Scientist: The site on this YlbF family regulator from Pseudobacteroides is a helical surface where methionines and aromatic rings lie among amides, serines and charged groups. How does a binder cover the greasy parts without leaving polar groups buried and unpaired? We begin with a 63-residue helical minibinder.

The target is: MDIIDKAKELGNMLKESQQMANLKKAEETLMQDDKGKGFLNDLYMLQQEMSDAMSETTDKSVIEDINNRYSLKQNEVLSYEVTRSYFEAKGNFDKLMKQINDVIMYSLTGQEPCSDDNCSSCGCGCDH

The starting binder is: SRKEKIRQLLRNFEEIAEAAADFLALIAARNGDPEEARRFAERASKQTKKIEEYFEEELEEES

Colleague: It has to match that mixture position by position, using two helices. All the structures and binding outcomes here come from computation, and none is an experimental measurement.

Scientist: Take the starting design as the baseline. In the binder's second helix, I51 rests against the target's M50 and M54. What does I51P do?

Colleague: It is predicted to diminish binding. The variant has no reliable docked position, so its contacts can't be read. Proline lacks the backbone NH that a helix needs, and probably distorts this stretch. We keep isoleucine.

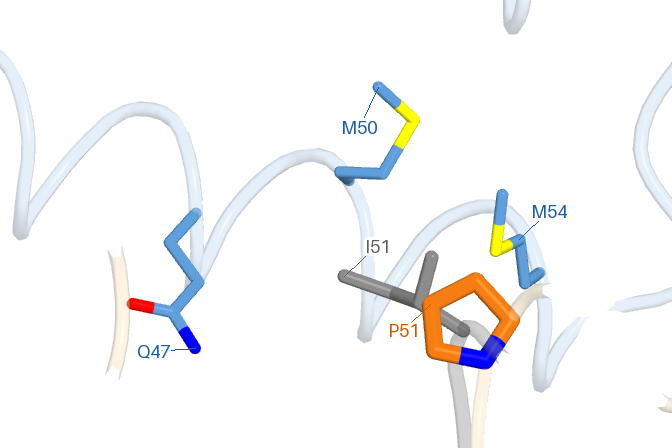
I51P is laid onto the earlier design's pose beside target Q47, M50 and M54, with the old side chain gray, the new one orange and target residues blue. These views use one predicted model apiece and draw its polar contacts as dashes; the description keeps to bonds found in a majority of the models.

Scientist: On the first helix, the binder's D22 lies against target K90 and forms a salt bridge with it. What about D22Y?

Colleague: The predicted effect is negative, and aspartate stays. Again the binder's placement is uncertain. Tyrosine can't pair charges with lysine, which may be the cause, though its bulk could also matter.

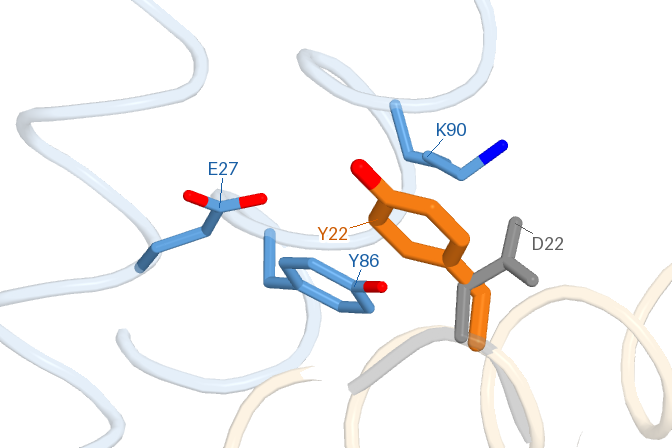
D22Y is shown with target E27, Y86 and K90.

Scientist: The binder's Q47, in the second helix, touches the target's own Q47, Q48 and S51, and hydrogen-bonds to that Q48. Suppose we make Q47S?

Colleague: That is predicted to boost binding, and it becomes the baseline. Serine still touches target Q47 and keeps the bond to Q48. Elsewhere, binder F13 gains contact with target M50, while binder R43 loses its hydrogen bond to target Y44. A shorter side chain may provide the same polar link with less crowding.

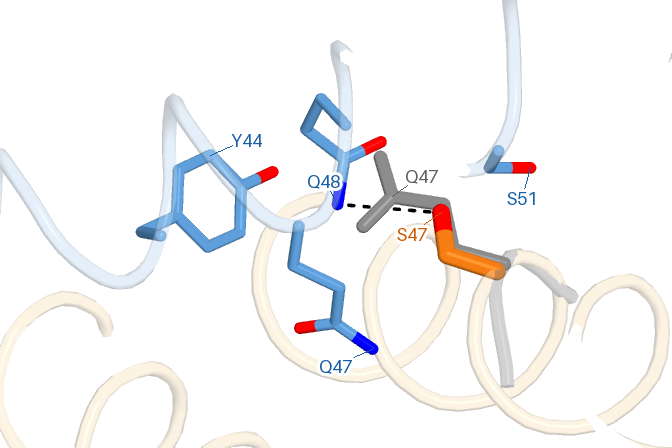
Binder mutation Q47S appears with target Y44, Q47, Q48 and S51.

Scientist: A turn along, binder K50 touches target S51 and hydrogen-bonds to S55. How does K50R fare?

Colleague: It is predicted to be harmless, with no real gain, so lysine remains. Arginine touches both target serines and bonds to S51 instead. One long, positive donor seems to serve about as well as the other.

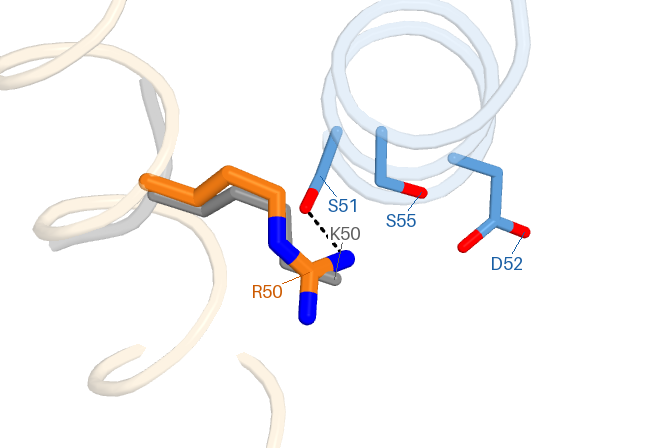
K50R is drawn with target S51, D52 and S55.

Scientist: In the first helix, binder F13 sits against target Q47, M50 and Y70. What happens with F13Y?

Colleague: Predicted binding is essentially unchanged, as is the baseline. Tyrosine keeps only the contact with target Y70, and its hydroxyl finds no hydrogen-bond partner there. The other contacts may contribute little.

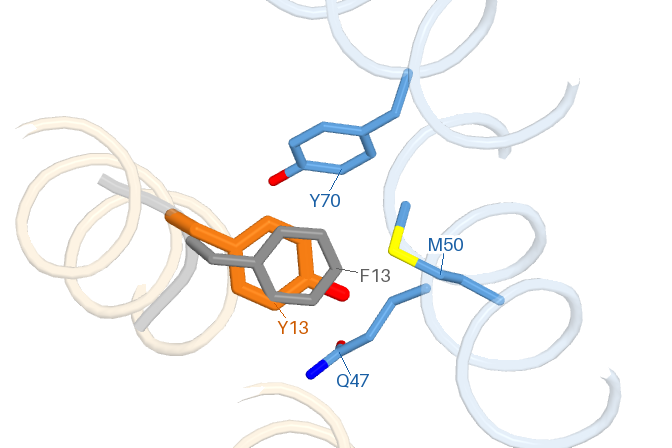
F13Y is shown alongside target Q47, M50 and Y70.

Scientist: Binder S47 touches target Q47 and bonds to Q48. What if it becomes asparagine, S47N?

Colleague: The predicted effect is neutral, and we stay with serine. Asparagine touches target Q47, Q48 and S51 and hydrogen-bonds to the last two, yet the added contacts bring no advantage. Both residues are shorter than the original glutamine, so length may matter more here than extra bonding.

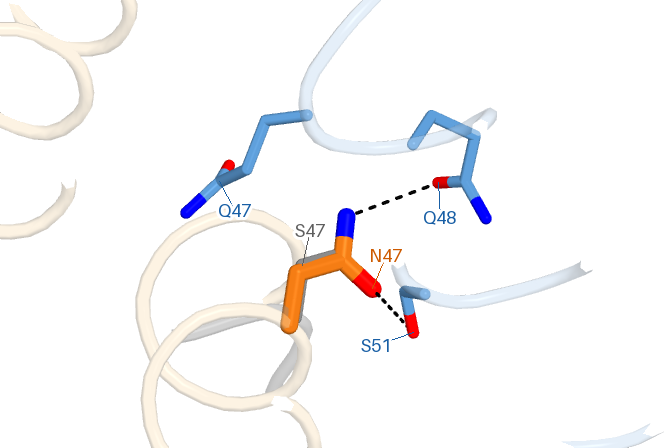
Binder mutation S47N is pictured with target Q47, Q48 and S51.

Scientist: The binder's L24, on the first helix, leans on target Y44. And L24V?

Colleague: That is predicted to make little difference, so leucine is retained. Valine still reaches Y44, while some contacts elsewhere come and go. Either aliphatic side chain apparently covers enough of the ring.

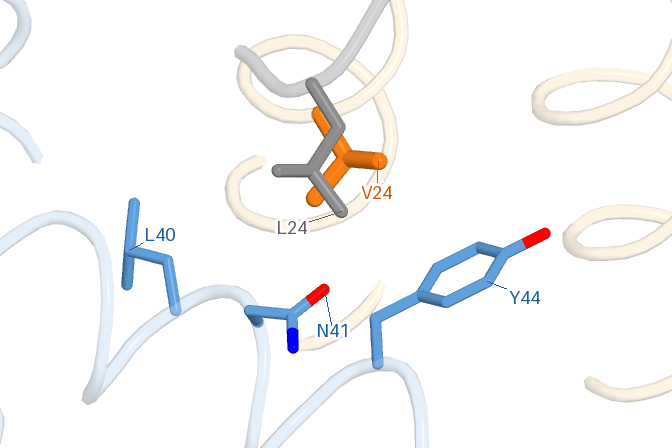
L24V appears with target L40, N41 and Y44.

Scientist: Binder I51 now contacts target M50, S51 and M54. What comes of I51Q?

Colleague: It is predicted to diminish binding sharply, and is dropped. Glutamine keeps only target M54, and the hydrogen bond from binder A44's backbone to target Q47 disappears. A polar amide is probably a poor substitute for hydrocarbon against these methionines.

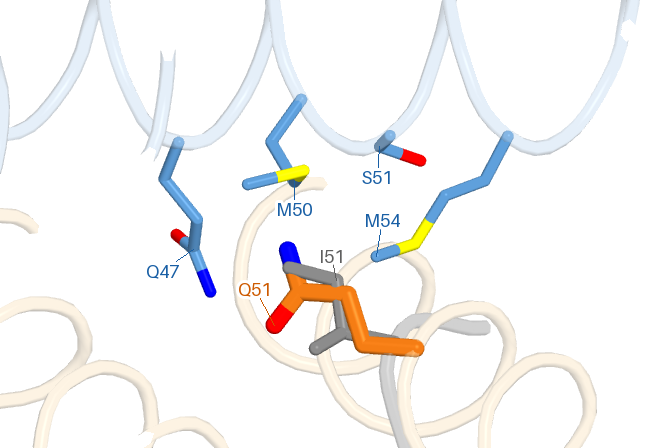
I51Q is drawn with target Q47, M50, S51 and M54.

Scientist: In the first helix, binder A20 touches target L40. What does A20T do?

Colleague: This mutation is predicted to be very helpful, and joins S47 in the baseline. Threonine contacts both L40 and Y44 on the target. Binder A19 now nestles against target Y86, and binder R43 regains its bond to Y44. No hydrogen bond from threonine to the target appears, so the likely benefit is filling space that alanine leaves open.

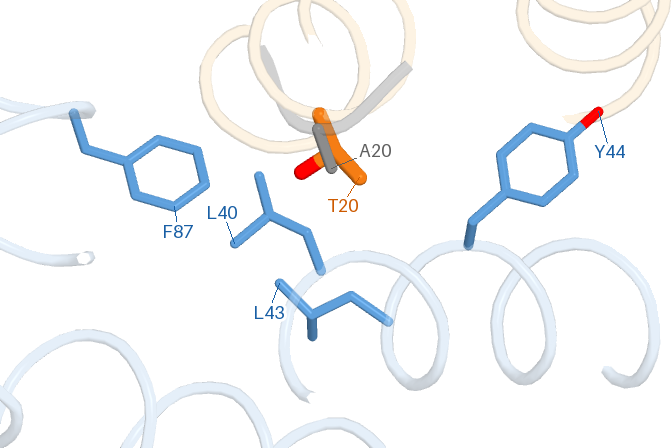
A20T is shown with target L40, L43, Y44 and F87.

Scientist: Binder F55, in the second helix, lies against target M54. How about F55I?

Colleague: Predicted binding holds about level, and phenylalanine stays. Isoleucine makes no persistent contact with the target, which suggests that the ring's contact with M54 is worth little in this baseline.

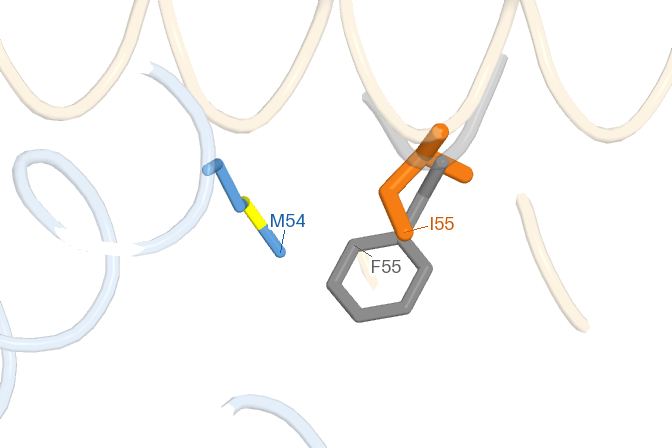
F55I appears beside target M54.

Scientist: Binder F13 currently touches target Q47 and Y70. What if we remove its ring with F13M?

Colleague: That is predicted to be harmless, though no improvement, so we keep F13. Methionine, like tyrosine, holds on to target Y70 alone. A sizeable, mostly nonpolar side chain seems sufficient, aromatic or otherwise.

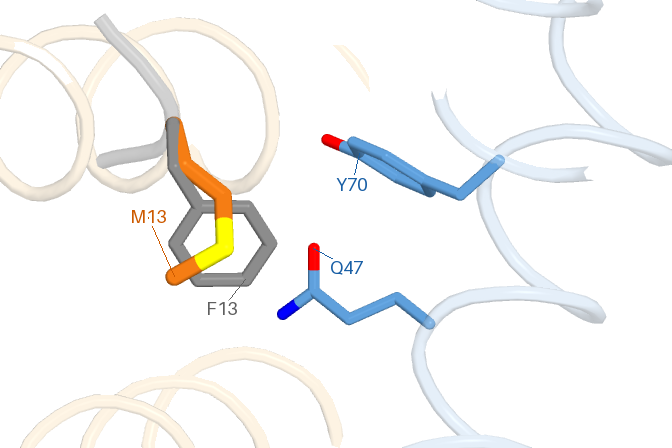
F13M is pictured with target Q47 and Y70.

Scientist: The binder's Y54, in the second helix, lies across target M54 and I63. What is the result of Y54I?

Colleague: The predicted effect is strongly negative, so tyrosine remains. Isoleucine touches target M54 but misses I63, and on the other helix binder I27 loses target M31. The ring probably spans a distance that a shorter, branched side chain can't.

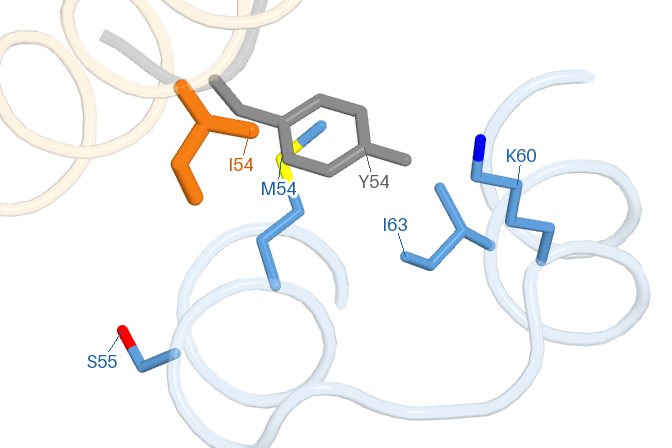
Y54I is drawn with target M54, S55, K60 and I63.

Scientist: In this baseline, binder K50 touches target S51 and M54. What does K50Q do?

Colleague: It is predicted to be helpful, and we carry it forward. Glutamine hydrogen-bonds to the side chains of target S51 and S55, and to S51's backbone. Binder F55 also gains target M50 and I63, and binder L9 reaches target Y70, although binder R43's bond to Y44 goes. A neutral amide can both donate and accept hydrogen bonds, which may suit these serines better than lysine or arginine, whose charged ends only donate.

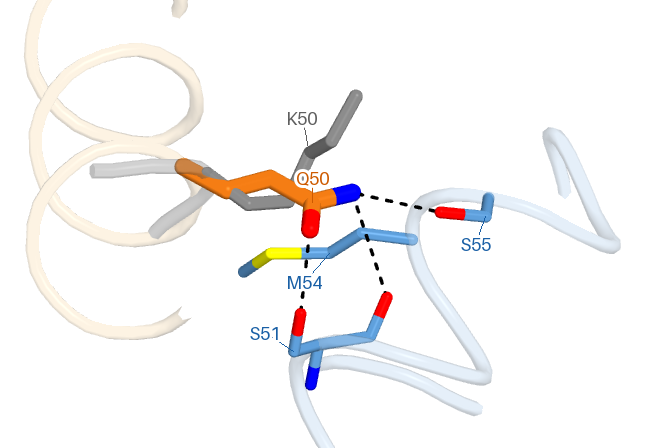
K50Q is shown with target S51, M54 and S55.

Scientist: Nearby, binder T48 hydrogen-bonds to target Q47. What about T48L?

Colleague: Leucine there is predicted to be very harmful, and threonine stays. The new side chain only grazes target Q47, and binder I51 loses its contact with that glutamine too. Leucine likely deprives the amide of a partner, and its bulk may unsettle the neighbouring packing.

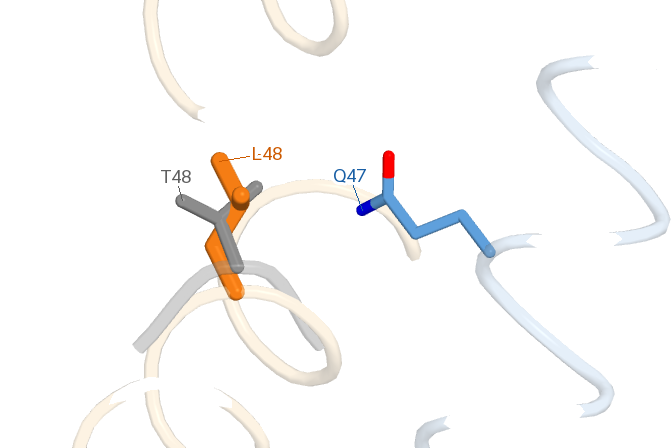
T48L appears beside target Q47.

Scientist: Binder I51 now touches target Q47, M50, S51 and M54. How does I51V compare?

Colleague: The predicted effect is negative, so the baseline keeps isoleucine. Valine retains both target methionines but loses Q47 and S51, and binder A44 and S47 lose their hydrogen bonds to target Q47. Considered with proline and glutamine, this suggests the position needs isoleucine's reach as well as its nonpolar character.

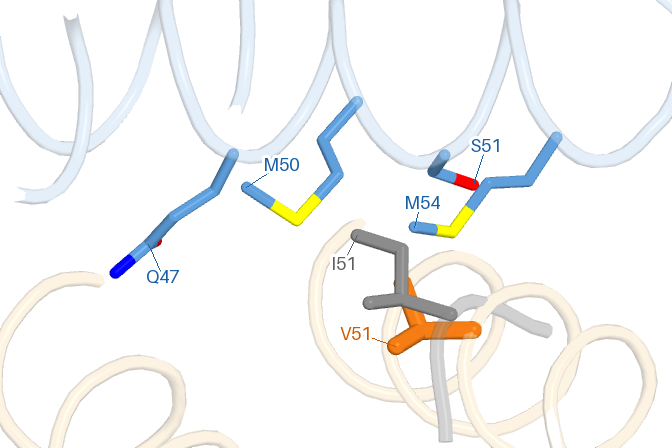
I51V is pictured with target Q47, M50, S51 and M54.

Scientist: Binder F40, in the second helix, rests on target Y44. What happens with F40I?

Colleague: It is predicted to leave binding much as it is, and isn't adopted. Isoleucine also rests on Y44, so nonpolar contact seems enough without a second aromatic ring.

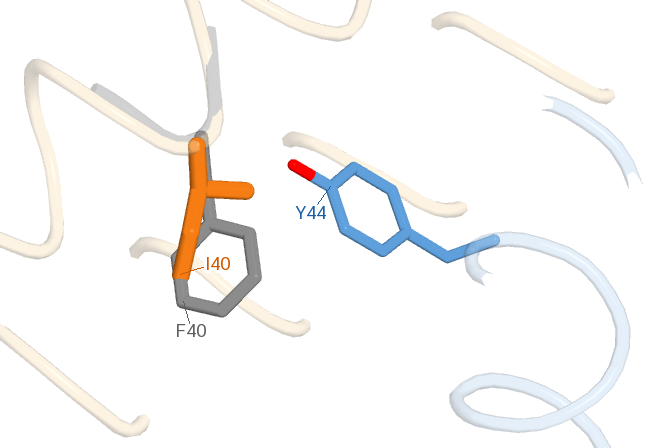
F40I is drawn beside target Y44.

Scientist: Which design comes out best overall?

Colleague: The one carrying A20T, Q47S and K50Q. It is predicted to bind far better than the start, with a confidently modelled interface.

Its sequence is: SRKEKIRQLLRNFEEIAEATADFLALIAARNGDPEEARRFAERASKSTKQIEEYFEEELEEES

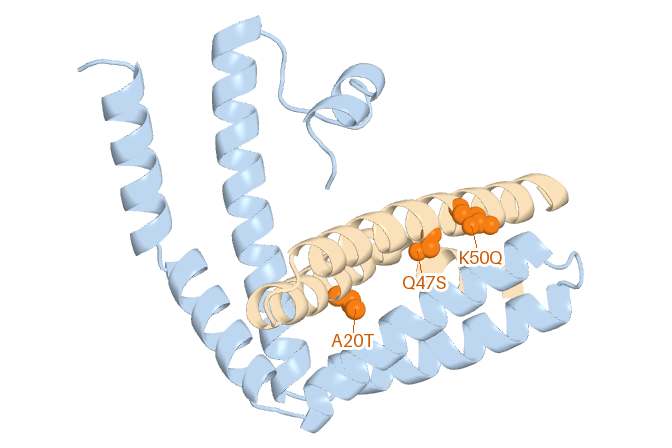
The whole final complex is shown with the target pale blue, the binder pale orange and the side chains that differ from the start as orange spheres.

Scientist: So what does this target want from a binder?

Colleague: The predictions favor well-fitted packing with compact polar partners beside it. On the binder's second helix, I51 and Y54 cover the target's patch of M50, M54 and I63. Binder T48 and a short polar residue at 47, serine or asparagine, pair with target Q47 and Q48, while Q50 bonds to the target's serines.

On the first helix, they favor threonine over alanine at 20, against target L40, and aspartate at 22, facing target K90. Binder F23, L26 and I27 gather around target M31, and binder R30 pairs with target E28, but no variant tests them. Binder positions 13, 24, 40 and 55 tolerate the largely nonpolar replacements tried.

The predictions argue against proline, a polar amide or a smaller side chain at binder position 51, shortening Y54, or trading the polar groups of T48 and D22 for bulky side chains.